# Antibody contacts with an arginine-rich DUF1508 surface

An arginine at the end of a strand, one of four within seven residues, marks the site considered here. The target is a DUF1508 domain-containing protein from *Methylobacterium*, and the binder is an antibody Fv. All structures and changes in binding described here are computational predictions, not experimental observations.

Target sequence: MPQHYVVRRSRLGRFNFTLLANHGRITGVVTVPTENRSKAEVEQAAHDKIRALAAELAAATSAPT

Starting Fv: VH: EVQLVQSGAEVKKPGASVKVSCKASGYTFTDYNIHWVRQAPGQGLEWIGGIDLEEGIGFYRRKFQGRVTMTADTSTSTVYMELSSLRSEDTAVYYCARTEPDYDGIFAYWGQGTLVTVSS VL: DVQVTQSPSSLSASVGDRVTITCRSSQSIDSGVFIDQFSWYLHKPGKAPQLLIYEVSKLESGVPDRFSGSGSGTDFTLTISSLQPEDFATYYCQQQYLDVPTFGQGTKVEIK

The two are predicted to dock like this:
């Protein structure tokens, strides 16, 4: 498990994520609902949103000119 | 330098309200949250709540909901905490504290404290 | 809500002693990629609290390296390797769980 990928809880359901890689750094934020949810449910939702965002980023870069 | 300067000591009667100010300097005021923590005599530290200065939204520990309001004046870089329906057990030193942008819940910078005494 | 319990409540020590303070959380701190906040503070009467350690083991800037933090799961430790005269104070741990910061009840470190 790479030490260079971390997710930090902020407030109001915000999660700040950081990926440190050899050639750069990616940071971003996702927001998830927290009402009536366990910690595990909230973290899984944050994980799912980060994965979706990463897929969108990858797609956005797939056709450079 | 980051500084948080609080208003002076207050003496109040039970049932009154108190409004403590916290003036920030040395940084971009709206980029950071301000939280409030108190310490009653002979007790430990107790978190009260905070304010998101970007959104202008207060968030409070459930125990204080309905009695506490946190507001800000961006033109003076000042946060206010108002606590109503005061009881003797609200006697404490009240601190404002600033978090880091990516580390909410880490209090690296603190005001000097404001003693609020509630006595009949 | 999370409960955080410090032990001991107080201790007596001499300059040069190794001091260990523990905190136990009622909820396990996740050791995966989701970083939970666990911090240690020093507090002297008449002064603001001072941050010593954040993210379990990271030393705050300007804090002497005789202070160290460790732990995982529910158990966390602050160690002072060689107590100095300025270290006599009350120490607090702090955990953040779901948006709520929770402090331990404090450990008073006194001169023996």
């Amino acid at each position: 498990m790479p030490q260079h990928y971390v997710v930090r809880r902020s407030r109001l359901g915000r999660f700040n994520f950081t990926l440190l890689a050899n050639h750069g750094r990616i940071t971003g934020v996702v927001t998830v609902p927290t009402e009536n949810r366990s910690k595990a449910e909230v973290e899984q939702a944050a994980h799912d949103k980060i994965r979706a965002l990463a897929a969108e980023l990858a797609a956005a870069t797939s056709a450079p000119t | 330098e980051v500084q948080l300067v609080q208003s002076g000591a207050e003496v109040k009667k039970p049932g009154a309200s108190v409004k403590v100010s916290c003036k920030a300097s040395g940084y971009t005021f709206t980029d950071y949250n301000i939280h409030w923590v108190r310490q009653a005599p002979g007790q430990g530290l107790e978190w009260i709540g905070g304010i998101d200065l970007e959104e202008g939204i207060g968030f409070y520990r459930r125990k204080f909901q309905g009695r506490v309001t946190m507001t800000a004046d961006t033109s003076t870089s000042t946060v206010y905490m108002e606590l109503s329906s005061l009881r003797s057990e609200d006697t404490a030193v009240y601190y404002c504290a600033r978090t880091e942008p990516d580390y909410d819940g880490i209090f690296a910078y603190w005001g000097q404290g404001t003693l609020v005494t509630v006595s009949s | 809500d999370v409960q955080v319990t410090q032990s001991p409540s107080s201790l007596s020590a001499s300059v040069g002693d190794r001091v260990t303070i523990t905190c136990r959380s009622s909820q396990s701190i996740d050791s995966g990629v989701f970083i939970d906040q666990f911090s240690w503070y020093l507090h002297k009467p008449g002064k603001a609290p001072q941050l010593l350690i954040y993210e379990v083991s990271k030393l705050e800037s300007g804090v002497p390296d005789r202070f160290s933090g460790s732990g995982s799961g529910t158990d966390f430790t602050l160690t002072i390797s060689s107590l100095q005269p300025e270290d006599f104070a009350t120490y607090y741990c702090q955990q953040q769980y779901l948006d709520v910061p929770t402090f331990g009840q404090g450990t008073k470190v006194e001169i023996k």

Binder residues carry the prefix HC (heavy chain) or LC (light chain), and target residues have no prefix. Numbering runs sequentially along each chain and follows no antibody scheme. Each round modifies the incumbent, the best design so far, and is judged against it.

## The arginine-rich strand and its neighbours

Round 1 makes the replacement HC D102E in the starting design, which has no reliable pose from which to read contacts. Predicted affinity is essentially unchanged, and the start remains the incumbent. The longer glutamate only grazes R8 and N16.

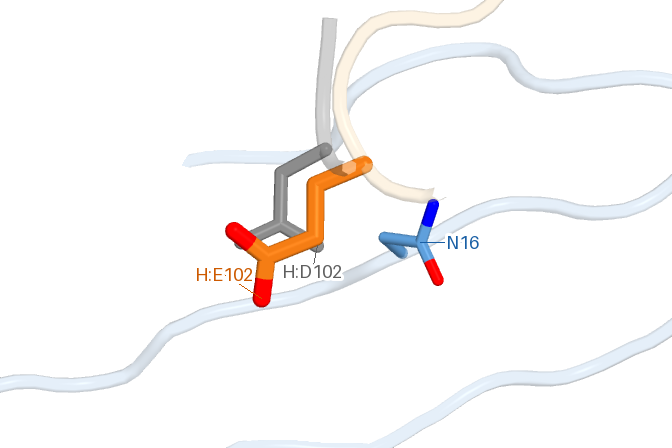
HC D102E near target N16, with the old side chain in gray, the new one in orange and the target in blue. Throughout, dashed lines are the polar contacts of just the one model drawn; the text counts only contacts that most of the models share.

Round 2 combines HC N33D with LC D30G, again without dependable prior contacts. The pair is predicted to boost binding greatly and becomes the incumbent. HC D33 lies against R11 and forms a salt bridge with it, while LC G30 skims R9 and K39. Charge pairing and a more flexible loop may both help, but their shares cannot be separated.

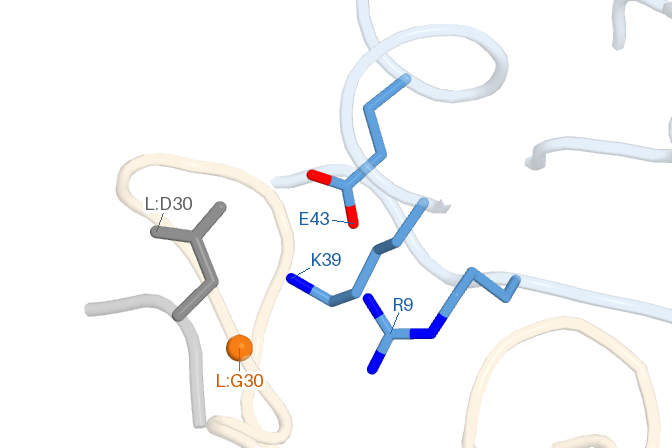
LC D30G with target R9, K39 and E43.

Round 3 pairs HC D102H with LC I35D. HC D102 hardly reaches R8 and N16, whereas LC I35 rests on V6 and R8 and makes backbone hydrogen bonds to V7 and R9. Predicted affinity decreases sharply, and no credible pose emerges. Aspartate may be a poor substitute for nonpolar packing along the strand, although the histidine could also contribute.

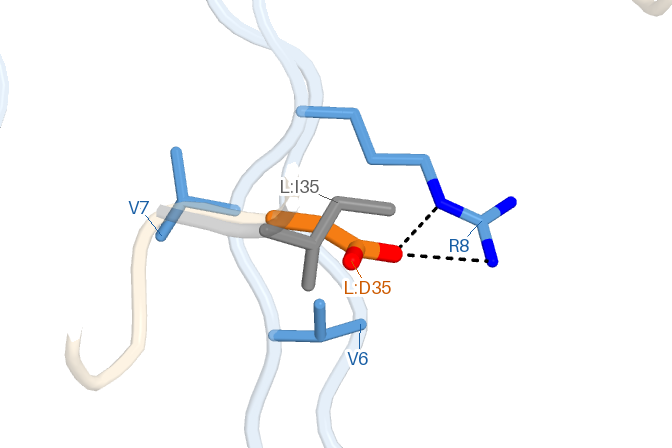
LC I35D beside target V6, V7 and R8.

Round 4 introduces HC D33N, at the salt bridge to R11, and LC V33I, where valine touches Y5 and pairs with the V7 backbone. The variant comes out behind in the prediction. Isoleucine keeps those contacts and adds packing against V7, while asparagine still meets R11 without the bridge. Lost charge pairing is a plausible cause, though it is not tested alone.

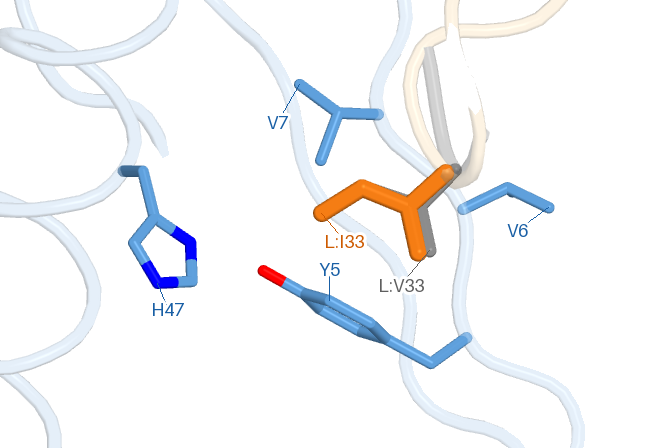
LC V33I among target Y5, V6, V7 and H47.

Round 5 joins LC Q37R to LC D99Q. LC Q37 lies against R8 and R9 and hydrogen-bonds to R9, while LC D99 lightly brushes S10 through G13 and T34. The design is predicted to bind far worse and cannot be placed reliably. Both replacements make the binder more positive, which probably suits this basic surface poorly.

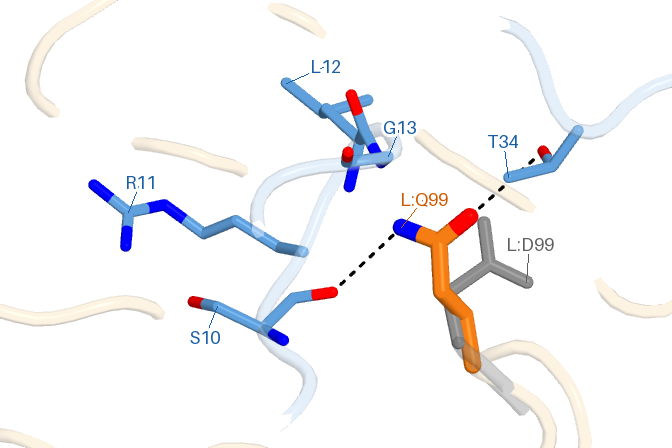
LC D99Q near target S10 through G13 and T34.

## The light chain around R8, R9 and K39

Round 6 tests LC I29W with LC Q96D. The isoleucine backbone hydrogen-bonds to R9, and the glutamine has marginal contact with R9 and S10. Predicted affinity is much lower. Tryptophan leans on K39 without the R9 bond, aspartate only grazes R9, and LC Y97 and LC L98 lose their packing against K39 and V42, respectively. The bulky indole may displace its neighbours.

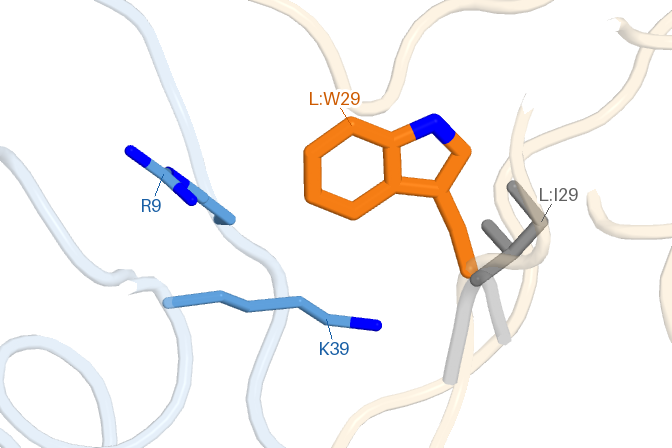
LC I29W with target R9 and K39.

In round 7, the sole replacement is LC E55Q, at a glutamate that forms a salt bridge with R8. It is predicted to diminish binding greatly, leaving no trustworthy pose. Because glutamine is nearly the same size, the negative charge appears to be what matters.

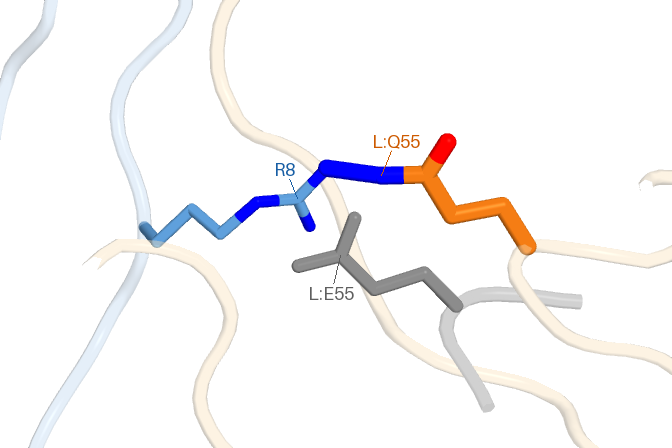
LC E55Q opposite target R8.

Round 8 combines LC G30L and LC Y97A, where glycine skims R9 and K39 and tyrosine rests on K39. This design comes out far behind in the prediction. Leucine scarcely meets K39, while alanine retains K39 contact and bonds to R9 through its backbone. LC D99 gains a salt bridge to R9, but LC I29 and LC I35 lose their bonds to it. Either lost glycine flexibility or the missing ring could be responsible.

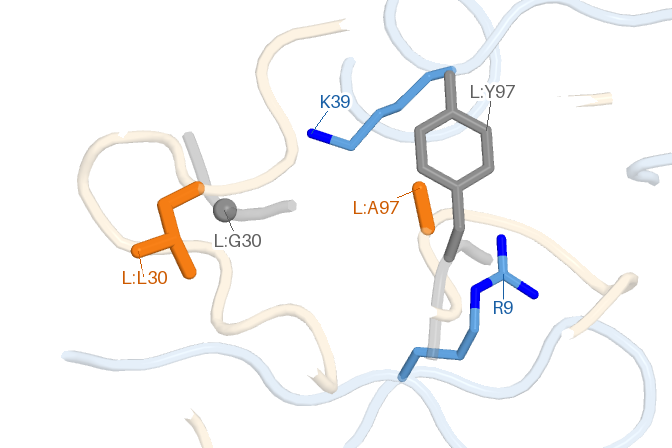
LC Y97A and LC G30L with target R9 and K39.

Round 9 makes LC Q37R alone, replacing the glutamine that contacts R8 and bonds to both the backbone and side chain of R9. Predicted affinity decreases steeply. The new arginine keeps the bond to the R9 backbone but brings a positive charge close to R8. Repulsion is the likely reason, and it may also have operated in round 5.

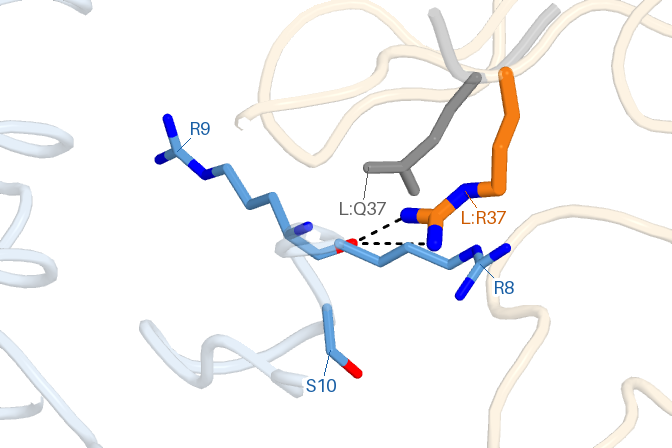
LC Q37R beside target R8, R9 and S10.

## The strand–helix patch and the turn at R11

Round 10 applies LC F34I to a ring nestled against V7, F15, E43 and A46. The variant is predicted to bind much worse and has no dependable pose. A smaller, branched side chain probably cannot span strands and helix as the flat ring does.

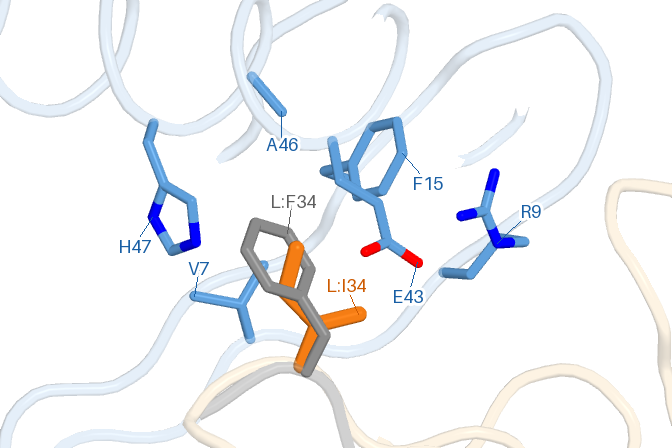
LC F34I among target residues including V7, F15, E43 and A46.

Round 11 couples HC D52F with LC V33P. The aspartate forms salt bridges with R11 and R14 and touches L12, while the valine meets Y5 and the V7 backbone. Predicted affinity is lower. Proline preserves the backbone bond and contacts Y5 and V7, and phenylalanine lies against R11 and L12, which HC F59 no longer does. HC E55 takes over both salt bridges, perhaps cushioning the loss.

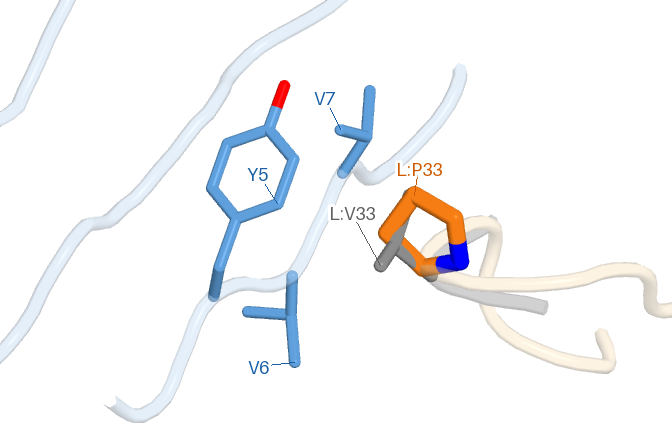
LC V33P alongside target Y5, V6 and V7.

Round 12 returns to the ring against V7, F15, E43 and A46 with LC F34D. Predicted affinity is far lower, and the placement becomes uncertain. A carboxylate is probably costly to bury in a largely nonpolar patch, especially beside E43.

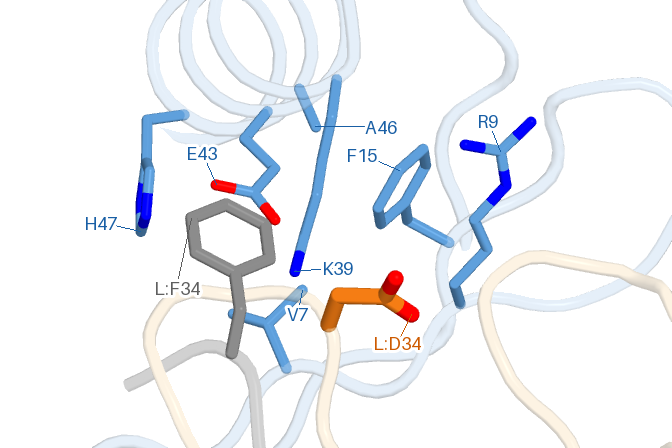
LC F34D with nearby target residues, including V7, F15, E43 and A46.

Round 13 makes HC F59R, at a ring lying on R11 and L12, and LC S31N, at a serine hydrogen-bonded to E43. Together they are predicted to diminish binding severely. Arginine only brushes L12, and asparagine finds no lasting partner. HC E54 gains a salt bridge to R14, apparently too little to offset the lost packing and hydrogen bonds.

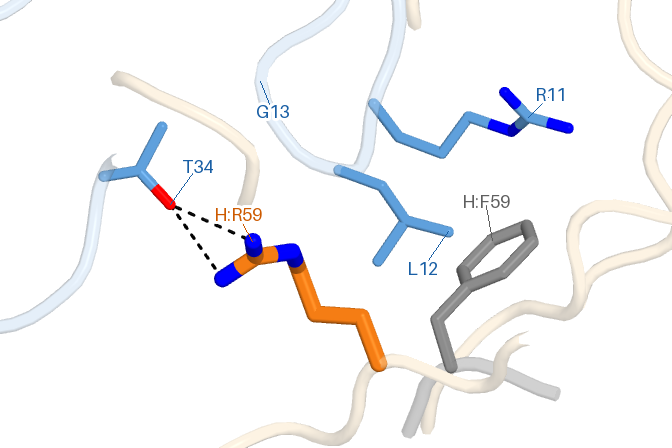
HC F59R near target R11, L12, G13 and T34.

Round 14 changes two rings, through HC F59M over R11 and L12 and LC F34Y against V7, F15, E43 and A46. The pair comes out far behind in the prediction. Methionine retains only L12. Tyrosine bonds to the H47 backbone but gives up A46, and LC S31 loses its bond to E43. The hydroxyl may shift the ring, although lost packing at R11 could matter as much.

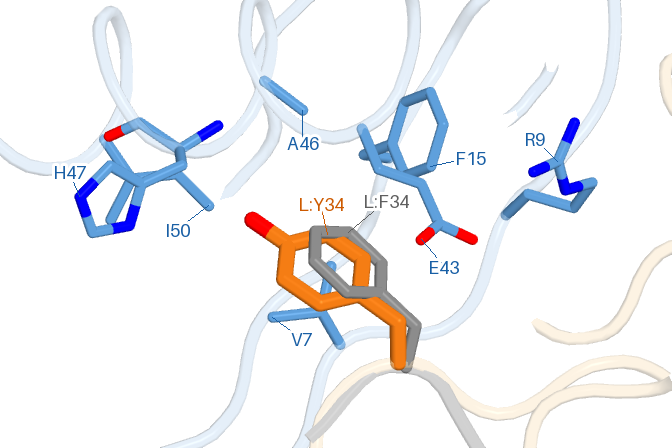
LC F34Y amid target residues including V7, F15, E43, A46 and H47.

Round 15 places LC F34T in the same patch of V7, F15, E43 and A46. Predicted affinity decreases greatly, with no convincing pose. Like isoleucine and aspartate, threonine presumably lacks the broad face that this surface accommodates.

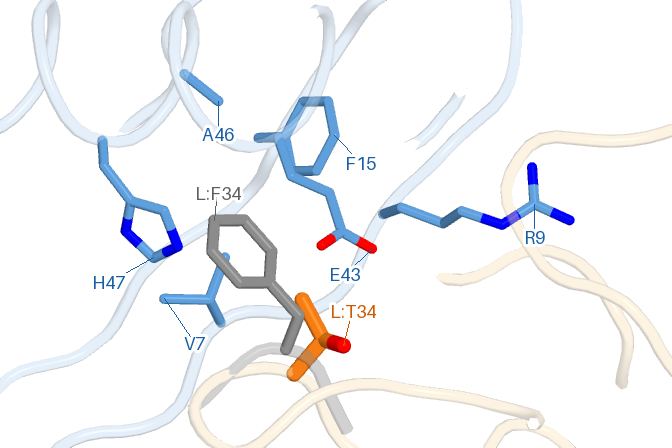
LC F34T facing target residues including V7, F15, E43 and A46.

## The helix at K39

Round 16 introduces LC L98Y, where leucine contacts K39 and V42. The variant is predicted to bind better and becomes the incumbent. Tyrosine keeps only the K39 contact, but LC S28 and the LC G30 backbone gain hydrogen bonds to that lysine. LC Y97 leaves K39 and makes a backbone bond to R9, as LC I29 and LC I35 lose theirs. The benefit may therefore come from rearrangement of the surrounding loops.

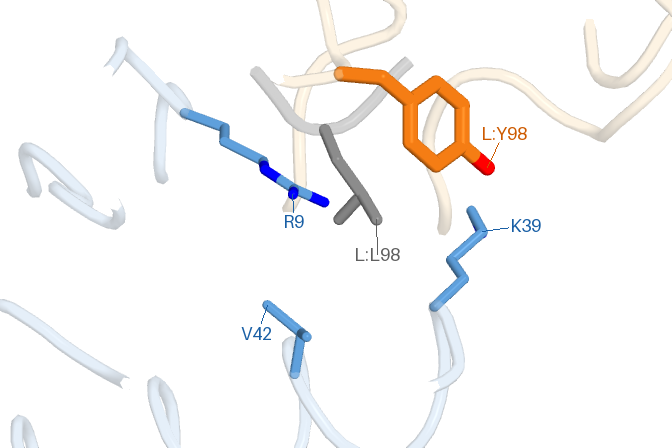
LC L98Y with target R9, K39 and V42.

## The interface as a whole

The best design is that of round 16, carrying HC N33D, LC D30G and LC L98Y. Its predicted affinity is far higher than that of the start, although confidence in the modelled interface is only moderate.

Final Fv: VH: EVQLVQSGAEVKKPGASVKVSCKASGYTFTDYDIHWVRQAPGQGLEWIGGIDLEEGIGFYRRKFQGRVTMTADTSTSTVYMELSSLRSEDTAVYYCARTEPDYDGIFAYWGQGTLVTVSS VL: DVQVTQSPSSLSASVGDRVTITCRSSQSIGSGVFIDQFSWYLHKPGKAPQLLIYEVSKLESGVPDRFSGSGSGTDFTLTISSLQPEDFATYYCQQQYYDVPTFGQGTKVEIK

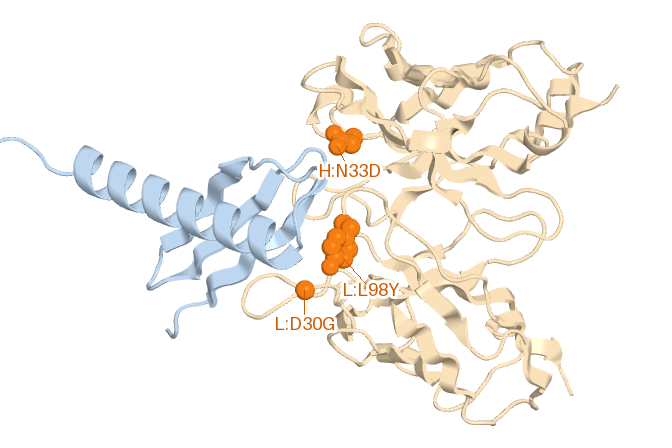
The whole final complex, with the target in pale blue, the binder in pale orange and side chains that differ from the start as orange spheres.

The predictions favor acidic side chains facing the arginines: HC D33, HC D52 and HC D104 at R11, HC D52 also at R14, LC E55 at R8 and LC D99 at R9. Of these, only LC E55 is tested in isolation. Beside R8, they prefer the neutral, hydrogen-bonding LC Q37 to arginine.

They also favor a close fit along the strand, where LC V33 and LC I35 supply nonpolar packing and pair with the V7 backbone. LC F34 spans strands and helix, and every single replacement tried there supports keeping its aromatic ring. At the helix, tyrosine is preferred to leucine at LC position 98. Support for the flexible LC G30, the small polar LC S31 and the aromatic HC F59 and LC Y97 rests on paired replacements and is less certain.

The changes to avoid, according to these predictions, are neutralizing salt-bridging acids, placing positive charge beside the arginines, removing the ring of LC F34 and, more tentatively, adding bulk at LC positions 29 and 30.